# Antibody Fv swaps against a sugar diacid recognition domain

The target is a sugar diacid recognition domain-containing protein from Enterobacterales.

Target sequence: MIITTALANEIVARAMAIIHHNVNVIDHHGQIIASGERHRIGEQHEVAREVIRTGKRICINNAAEAARFHNVHPGITHPIIYDDRVVMLVGISGDPAALSRYAELSVLTAELLVRPALEMRET

Starting Fv, numbered sequentially along each chain: VH: QVQLQESGPGLVKPSETLSLTCSVSGASITDGSWIWIRQPAGKGLEWIGRFDYDLGPEYNPSLRSRVTMSVDTSKNQFSLKLTSVTAADTAVYYCARSLHDRRINIRRQYWGQGTLVTVSS VL: DIQMTQSPATLSASVGDRVSITCRASQSVDFYVAWYQQKPGKAPKLLIYKASNLASGVPSRFSGSGSGSEFTLTISSLQPDDFAIYYCQQTLFIDKTFGQGTKVEIK

This is the structural model for those sequences.
Amino acid sequence: MIITTALANEIVARAMAIIHHNVNVIDHHGQIIASGERHRIGEQHEVAREVIRTGKRICINNAAEAARFHNVHPGITHPIIYDDRVVMLVGISGDPAALSRYAELSVLTAELLVRPALEMRET
Amino acid sequence: QVQLQESGPGLVKPSETLSLTCSVSGASITDGSWIWIRQPAGKGLEWIGRFDYDLGPEYNPSLRSRVTMSVDTSKNQFSLKLTSVTAADTAVYYCARSLHDRRINIRRQYWGQGTLVTVSS
Amino acid sequence: DIQMTQSPATLSASVGDRVSITCRASQSVDFYVAWYQQKPGKAPKLLIYKASNLASGVPSRFSGSGSGSEFTLTISSLQPDDFAIYYCQQTLFIDKTFGQGTKVEIK
């Protein structure tokens, strides 16, 4: 695993200090590896798997849309891209219409923490 | 000097599997990103997929159901399989390596010469 | 699906001319655009990555600019070796879409 549990937990902690919504860190296999909701760790995230497949972020706007997927809540699922590839994802729970700027901040937080770790594995 | 060479059958029958191998010298298949791209005669380029040793494959969604990429580290080879081929799969197939040299912060790419695969009955 | 639309389709120019090729994405790709050069019978050659960075071994007369949905490849003083087909590629979304190509030919 390129993204360690310690790094994933730091991303969640720093993002949630800024925003007051649950944040999930999801690996490139679609597994939640860190979350503000600890019971979610280890679950497969079906929307994240679709984002990995397409490279496009996905918004789930309400419970009805979420119900079409297993273990998915309303929110935004956003890929983190390094060297033109999805290397992890950040999920933020809540109403996507209200979350857009918070999603941008969480993605930036993840990118800033992840990029040095990925660059070290290449040396 | 890094060198890449595509090999495989030039002719494949419809509904069968197209199999190509990229043989690599001068670099380890475990380092960098390994890419397949194709080009039908007189047309543009199509990205097929990429393989990073630590992350595994990533495929173009238009081909995902039919494409598999793999590596053989003992032979230092990177392979492509495309199932259920039709005439639309006739193209020149290129393998390529892409890496970012962090010491001087520059991207390098290495390409095979390309191999024509014709799908015909 | 992301569409990458290049213009012009063909560009006639003389050695020494400054030429520009544009590429428009159907939605924002941030700075994730690459440019390639291809000559007949040859593999593509990477010129530019992440909109504006020169790849290894690429002459400084090549430059790239743009972000979001509109990108430009510029050749500041066209050389005989530069007559080729040029492709843009978006590299943000997983389909990694190429533009349809721009042929640069001798006037």

All structures and effects on binding are a model's predictions, plausible but unmeasured.

## Heavy Arg50Lys + light Phe93Tyr

Heavy Arg50 hydrogen-bonds to the backbone of target Asp83 and Asp84 and lies against the like-charged Arg85. Light Phe93 rests on target Gly55 and Lys56.

Judged against the starting design, the variant's predicted hold is far looser. It has no reliable pose, so contacts cannot explain the loss. The start remains the template, the best design so far.

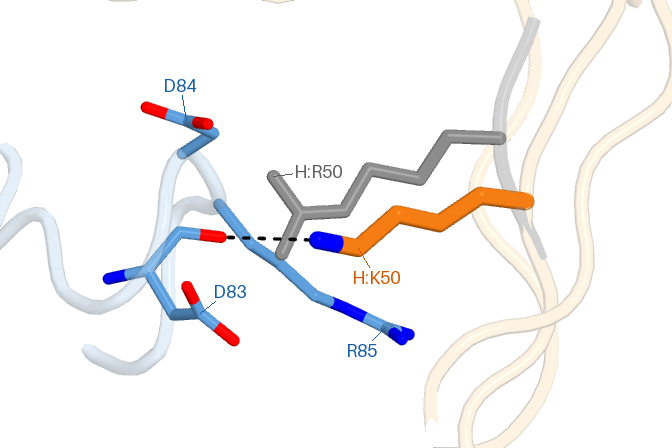
Heavy Arg50Lys, with the old side chain gray, the new one orange, and target Asp83, Asp84 and Arg85 blue. In every panel, a dashed line is a polar contact in that particular model; the discussion ignores those that don't recur across predictions.

## Heavy Asp52Thr + light Thr91Trp

Heavy Asp52 forms a salt bridge with target Arg85, and light Thr91 touches and hydrogen-bonds to target Asp84.

The variant is predicted to bind far more loosely than the template, and its placement is uncertain. Tryptophan may crowd target Asp84, although neither swap is isolated.

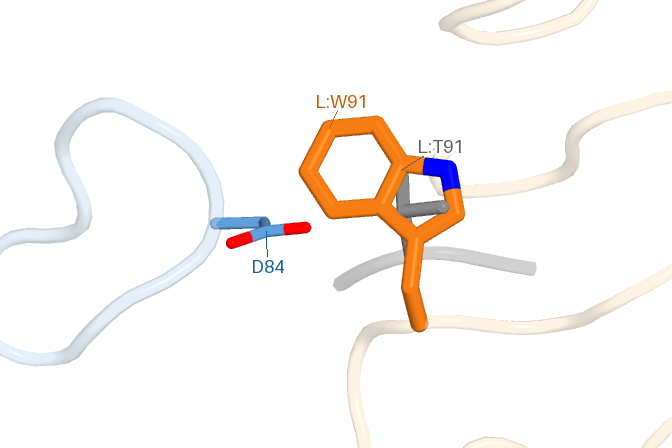
Light Thr91Trp beside target Asp84.

## Heavy Asp31Thr + heavy Asp52His

Heavy Asp31, in CDR-H1, has no steady target contact, while heavy Asp52, in CDR-H2, pairs with target Arg85.

If both swaps are applied, predicted binding rises sharply, and the variant becomes the template. Heavy Thr31 only grazes target Arg121 and Thr123, as heavy His52 does target Arg85 and Glu122. Heavy Asp54 gains packing against target Arg121, light Ser28 a backbone hydrogen bond to target Lys56, and light Leu92 contact with target Gly55, while heavy Leu55 leaves target Ile2 and His28. Removing negative charge near target Glu122 may help, but neither swap can be credited alone.

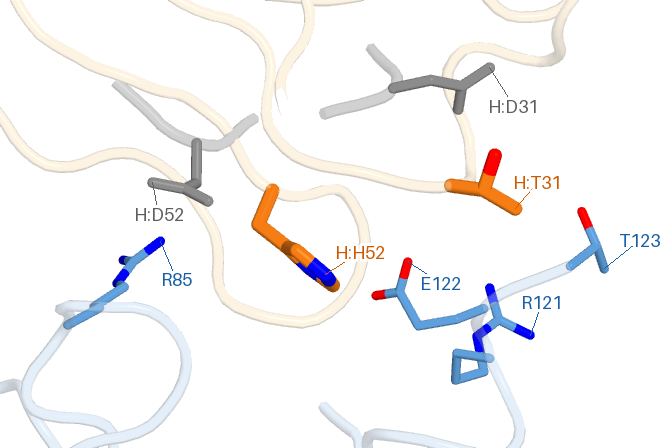
Heavy Asp31Thr + heavy Asp52His with target Arg85, Arg121, Glu122 and Thr123.

## Light Lys50Ala + light Phe93Arg

Light Lys50, in CDR-L2, brushes target Asp84. Light Phe93, in CDR-L3, now lies against target Thr54 and Lys56.

With these swaps in place, modelled engagement is far worse than the template's. No dependable pose emerges, so repulsion of the new arginine by target Arg53 and Lys56 is only a conjecture.

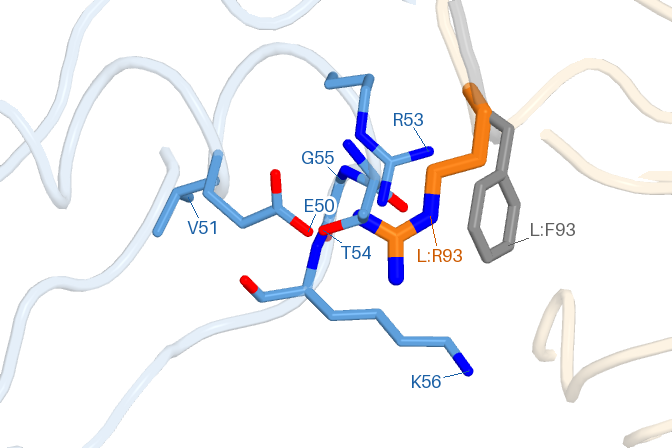
Light Phe93Arg, laid onto the template's pose, near target Arg53, Thr54, Gly55 and Lys56.

## Light Phe93Pro

This trial changes only the ring that covers target Thr54 and Lys56.

Against the template, the predicted hold is much looser. The proline contacts target Gly55, Ile81, Arg85 and Val86. Light Gln27 and heavy Leu55 gain contacts, but two hydrogen bonds disappear: light Thr91 to target Asp84, and light Ile94 to the backbone of target Arg53. Proline's constrained backbone probably distorts CDR-L3.

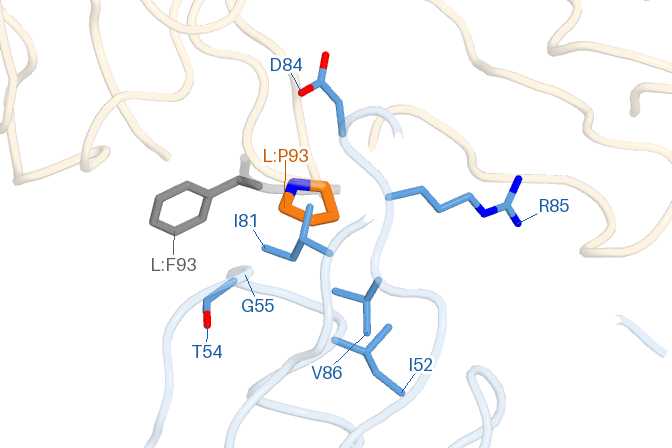
Light Phe93Pro among target Thr54, Gly55, Ile81, Arg85 and Val86.

## Heavy Arg102Pro

Heavy Arg102, in CDR-H3, hydrogen-bonds to target Tyr82 and leans on Glu119.

If proline replaces it, computed binding goes up, and the swap joins the template. The hydrogen bond is lost, but the ring sits against target Glu119 and Thr123. A compact, rigid residue may suit the end of this helix better than a long, flexible one.

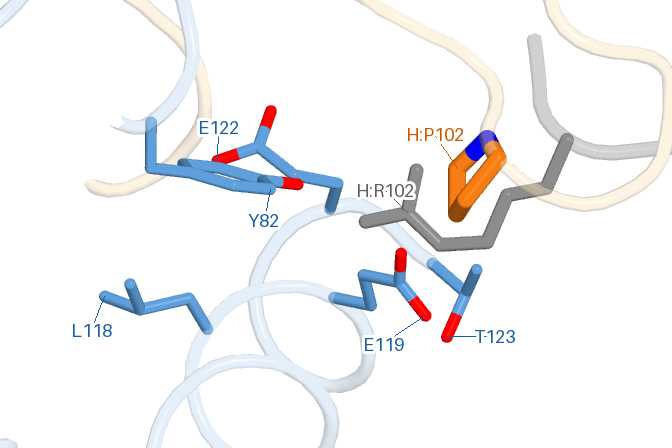
Heavy Arg102Pro with target Tyr82, Glu119, Glu122 and Thr123.

## Light Ile94Glu

Light Ile94 touches target Arg53, and their backbones share a hydrogen bond.

With glutamate in place, predicted engagement is about as good as that of the template, which stays. Both contacts persist and one with target Ile52 appears, while heavy Arg50 loses its packing against target Arg85. The backbone bond may matter more here than the side chain.

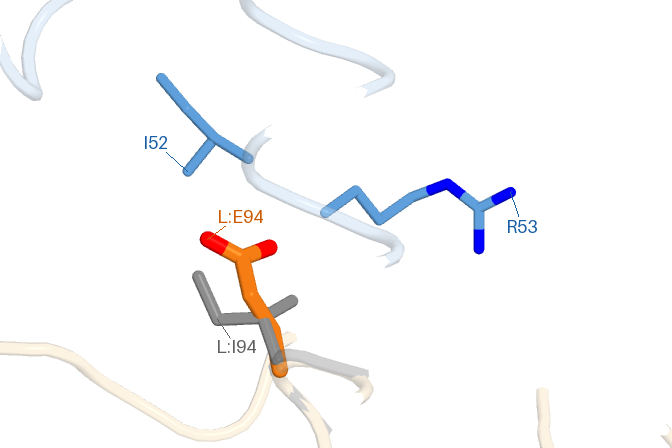
Light Ile94Glu beside target Ile52 and Arg53.

## Heavy Asp54Gly + heavy Leu55Phe

In CDR-H2, heavy Asp54 touches target Ile2 and forms a salt bridge with Arg121. Heavy Leu55 rests on target Arg85 and makes backbone hydrogen bonds to it and His28.

The modelled hold is neither firmer nor looser, so the template stands. Phenylalanine spreads across target Ile2, His28, Arg85, Val87 and Leu118, whereas glycine merely skims Ile2. The salt bridge goes, as do the backbone bonds from heavy positions 55 and 57 to target Arg85. Gains and losses plausibly cancel.

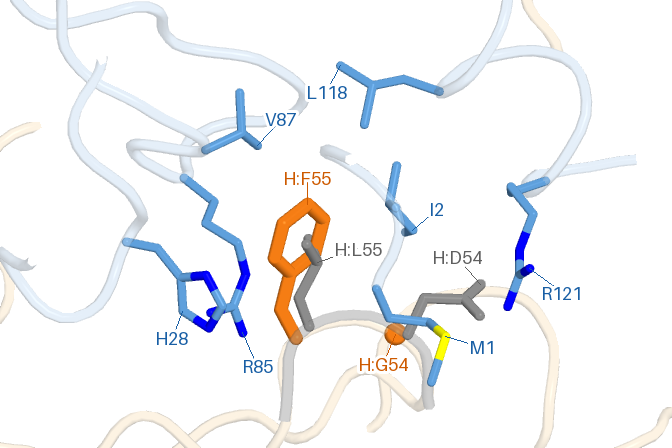
Heavy Asp54Gly + heavy Leu55Phe with target Ile2, His28, Arg85, Val87, Leu118 and Arg121.

## Heavy Arg50His + heavy Leu55Met

Heavy Arg50 bonds to the backbone of target Asp83 and Asp84, and both it and heavy Leu55 touch target Arg85.

The variant is predicted to be on par with the template and is not kept. Histidine retains only the contact with target Arg85, and heavy Pro57 loses its bond to that residue. Methionine adds packing against target His28 and Val87, which may offset the missing hydrogen bonds.

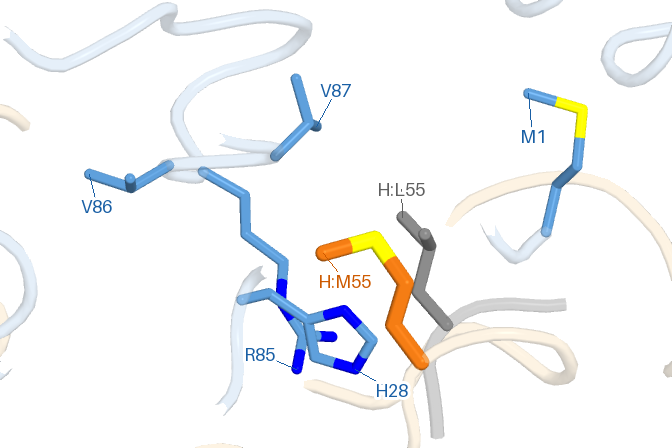
Heavy Leu55Met near target His28, Arg85 and Val87.

## Light Phe93Pro + light Ile94Glu

Light Phe93 covers target Thr54 and Lys56, while light Ile94 holds target Arg53.

If both are swapped, predicted binding falls steeply. Proline meets target Thr54 and Gly55, and glutamate forms a salt bridge with Arg53 but loses the backbone bond. Light Thr91 again loses its hydrogen bond to target Asp84. The single swaps point to proline as the likely cause.

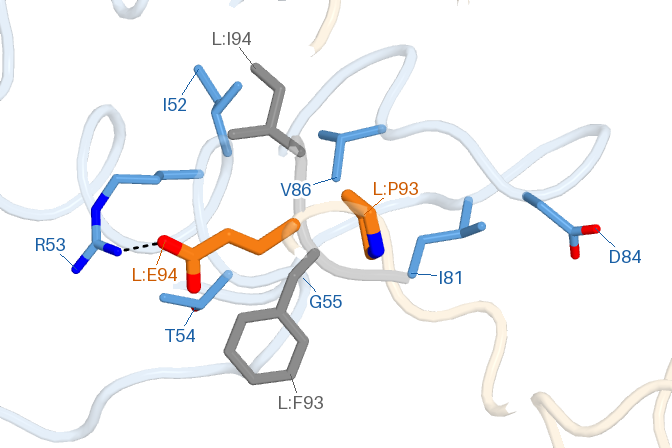
Light Phe93Pro + light Ile94Glu with target Arg53, Thr54, Gly55 and Asp84.

## Heavy Gly56Asp

Heavy Gly56, in CDR-H2, hydrogen-bonds through its backbone to target Arg85.

With aspartate in place, computed engagement is worse than the template's. The residue keeps that bond and adds others to target His28 and His29, but heavy Leu55 and Pro57 lose their backbone bonds to the target. Glycine may permit a loop shape that aspartate disturbs.

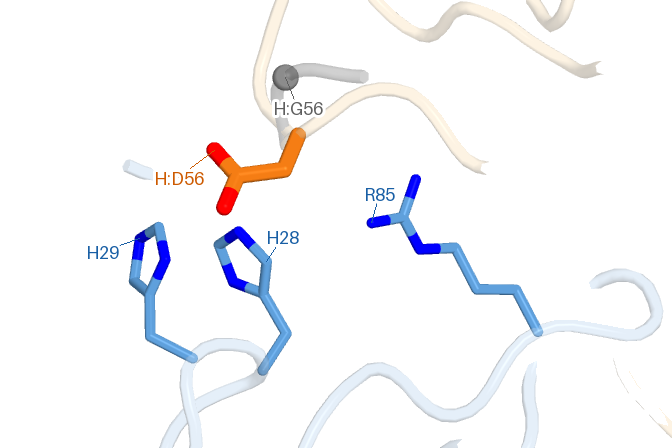
Heavy Gly56Asp beside target His28, His29 and Arg85.

## Light Phe93Ile

A branched aliphatic side chain replaces the ring lying on target Thr54 and Lys56.

Judged against the template, the predicted hold is looser. Isoleucine touches only target Thr54, while light Gln27 gains a hydrogen bond to target Lys56. Branching next to the backbone may fit this loop poorly.

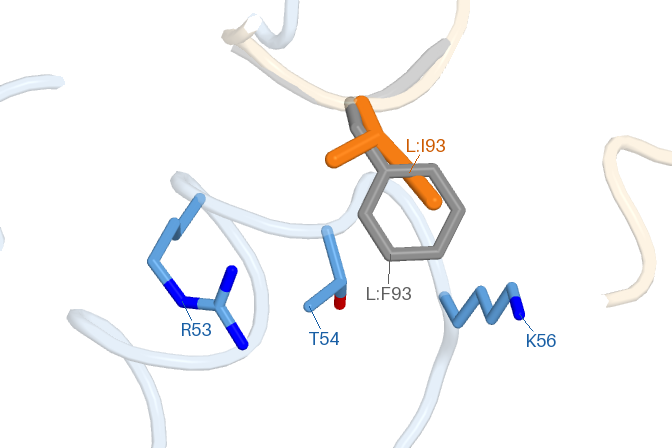
Light Phe93Ile with target Arg53, Thr54 and Lys56.

## Heavy Leu55Phe + light Phe93Ala

Heavy Leu55 lies against target Arg85, and light Phe93 against target Thr54 and Lys56.

The variant is predicted to bind more tightly and becomes the template. Heavy Phe55 again spans target Ile2, His28, Arg85, Val87 and Leu118, this time with heavy Asp54 retained. Light Ala93 touches target Thr54 and light Gln27 bonds to target Lys56, just as with isoleucine. Broader heavy-chain packing is a plausible source of the gain, but neither swap is tested alone.

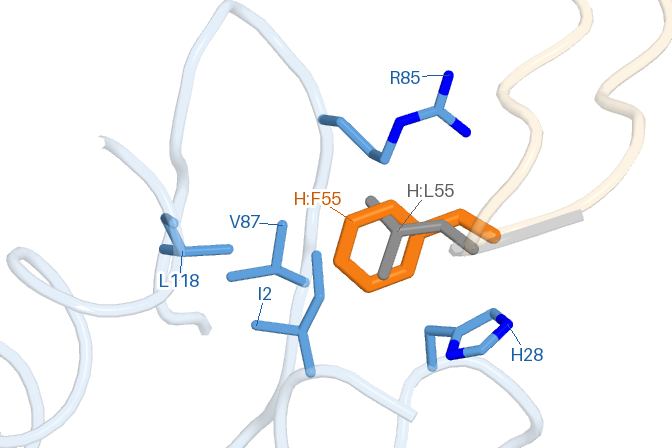
Heavy Leu55Phe among target Ile2, His28, Arg85, Val87 and Leu118.

## Heavy Leu99Arg + light Ile94Leu

Heavy Leu99, in CDR-H3, scarcely reaches target Glu122. Light Ile94 contacts target Arg53 through packing and a backbone bond.

If both swaps are applied, predicted binding stays about flat, and the template is unchanged. Arginine bonds to the backbone of target Glu122, which heavy Pro102 now also touches, and leucine reproduces isoleucine's contacts. The cost of ordering a long arginine may cancel its new bond.

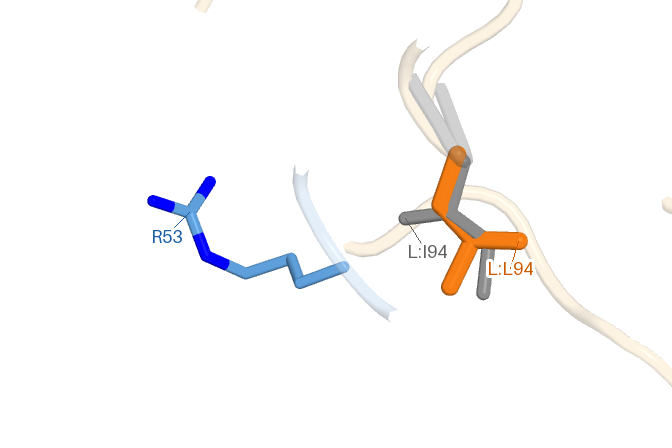
Light Ile94Leu beside target Arg53.

## The resulting design

The best design carries heavy Asp31Thr + Asp52His + Leu55Phe + Arg102Pro with light Phe93Ala. It is predicted to bind far better than the start, and its interface is modelled with confidence.

Final Fv: VH: QVQLQESGPGLVKPSETLSLTCSVSGASITTGSWIWIRQPAGKGLEWIGRFHYDFGPEYNPSLRSRVTMSVDTSKNQFSLKLTSVTAADTAVYYCARSLHDPRINIRRQYWGQGTLVTVSS VL: DIQMTQSPATLSASVGDRVSITCRASQSVDFYVAWYQQKPGKAPKLLIYKASNLASGVPSRFSGSGSGSEFTLTISSLQPDDFAIYYCQQTLAIDKTFGQGTKVEIK

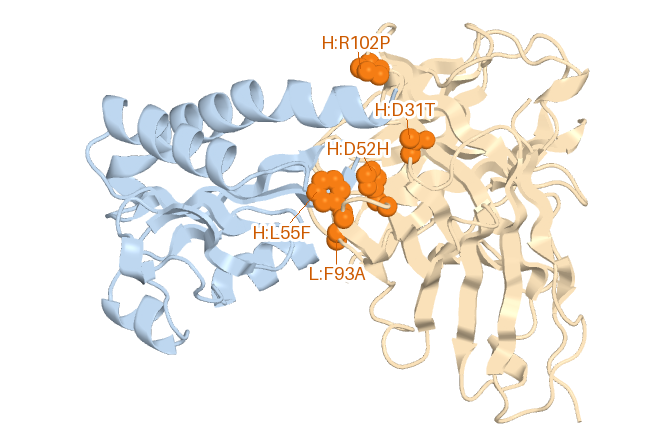
The whole final complex, with the target pale blue, the binder pale orange and side chains that differ from the start as orange spheres.

## What the predictions favor

At the center, the predictions favor complementary polar partners. Heavy Arg107 and Arg50 engage target Asp83 and Asp84, light Thr91 and Lys96 bond to target Asp84, and heavy Glu58 pairs with target Arg85. None of these binder residues is swapped alone.

On one flank, they favor a large hydrophobic residue at heavy 55, reaching target Ile2, Val87 and Leu118, beside an aspartate at heavy 54 for target Arg121. They also prefer glycine at heavy 56, proline at heavy 102, and threonine and histidine together over aspartates at heavy 31 and 52.

On the other flank, they favor a CDR-L3 that keeps its backbone bond to target Arg53. Light 94 tolerates different side chains, and light 93 accepts alanine, at least alongside heavy Phe55.

The swaps to avoid are proline or isoleucine at light 93 and aspartate at heavy 56. Tryptophan at light 91 and arginine or tyrosine at light 93 are suspect, though seen only in pairs.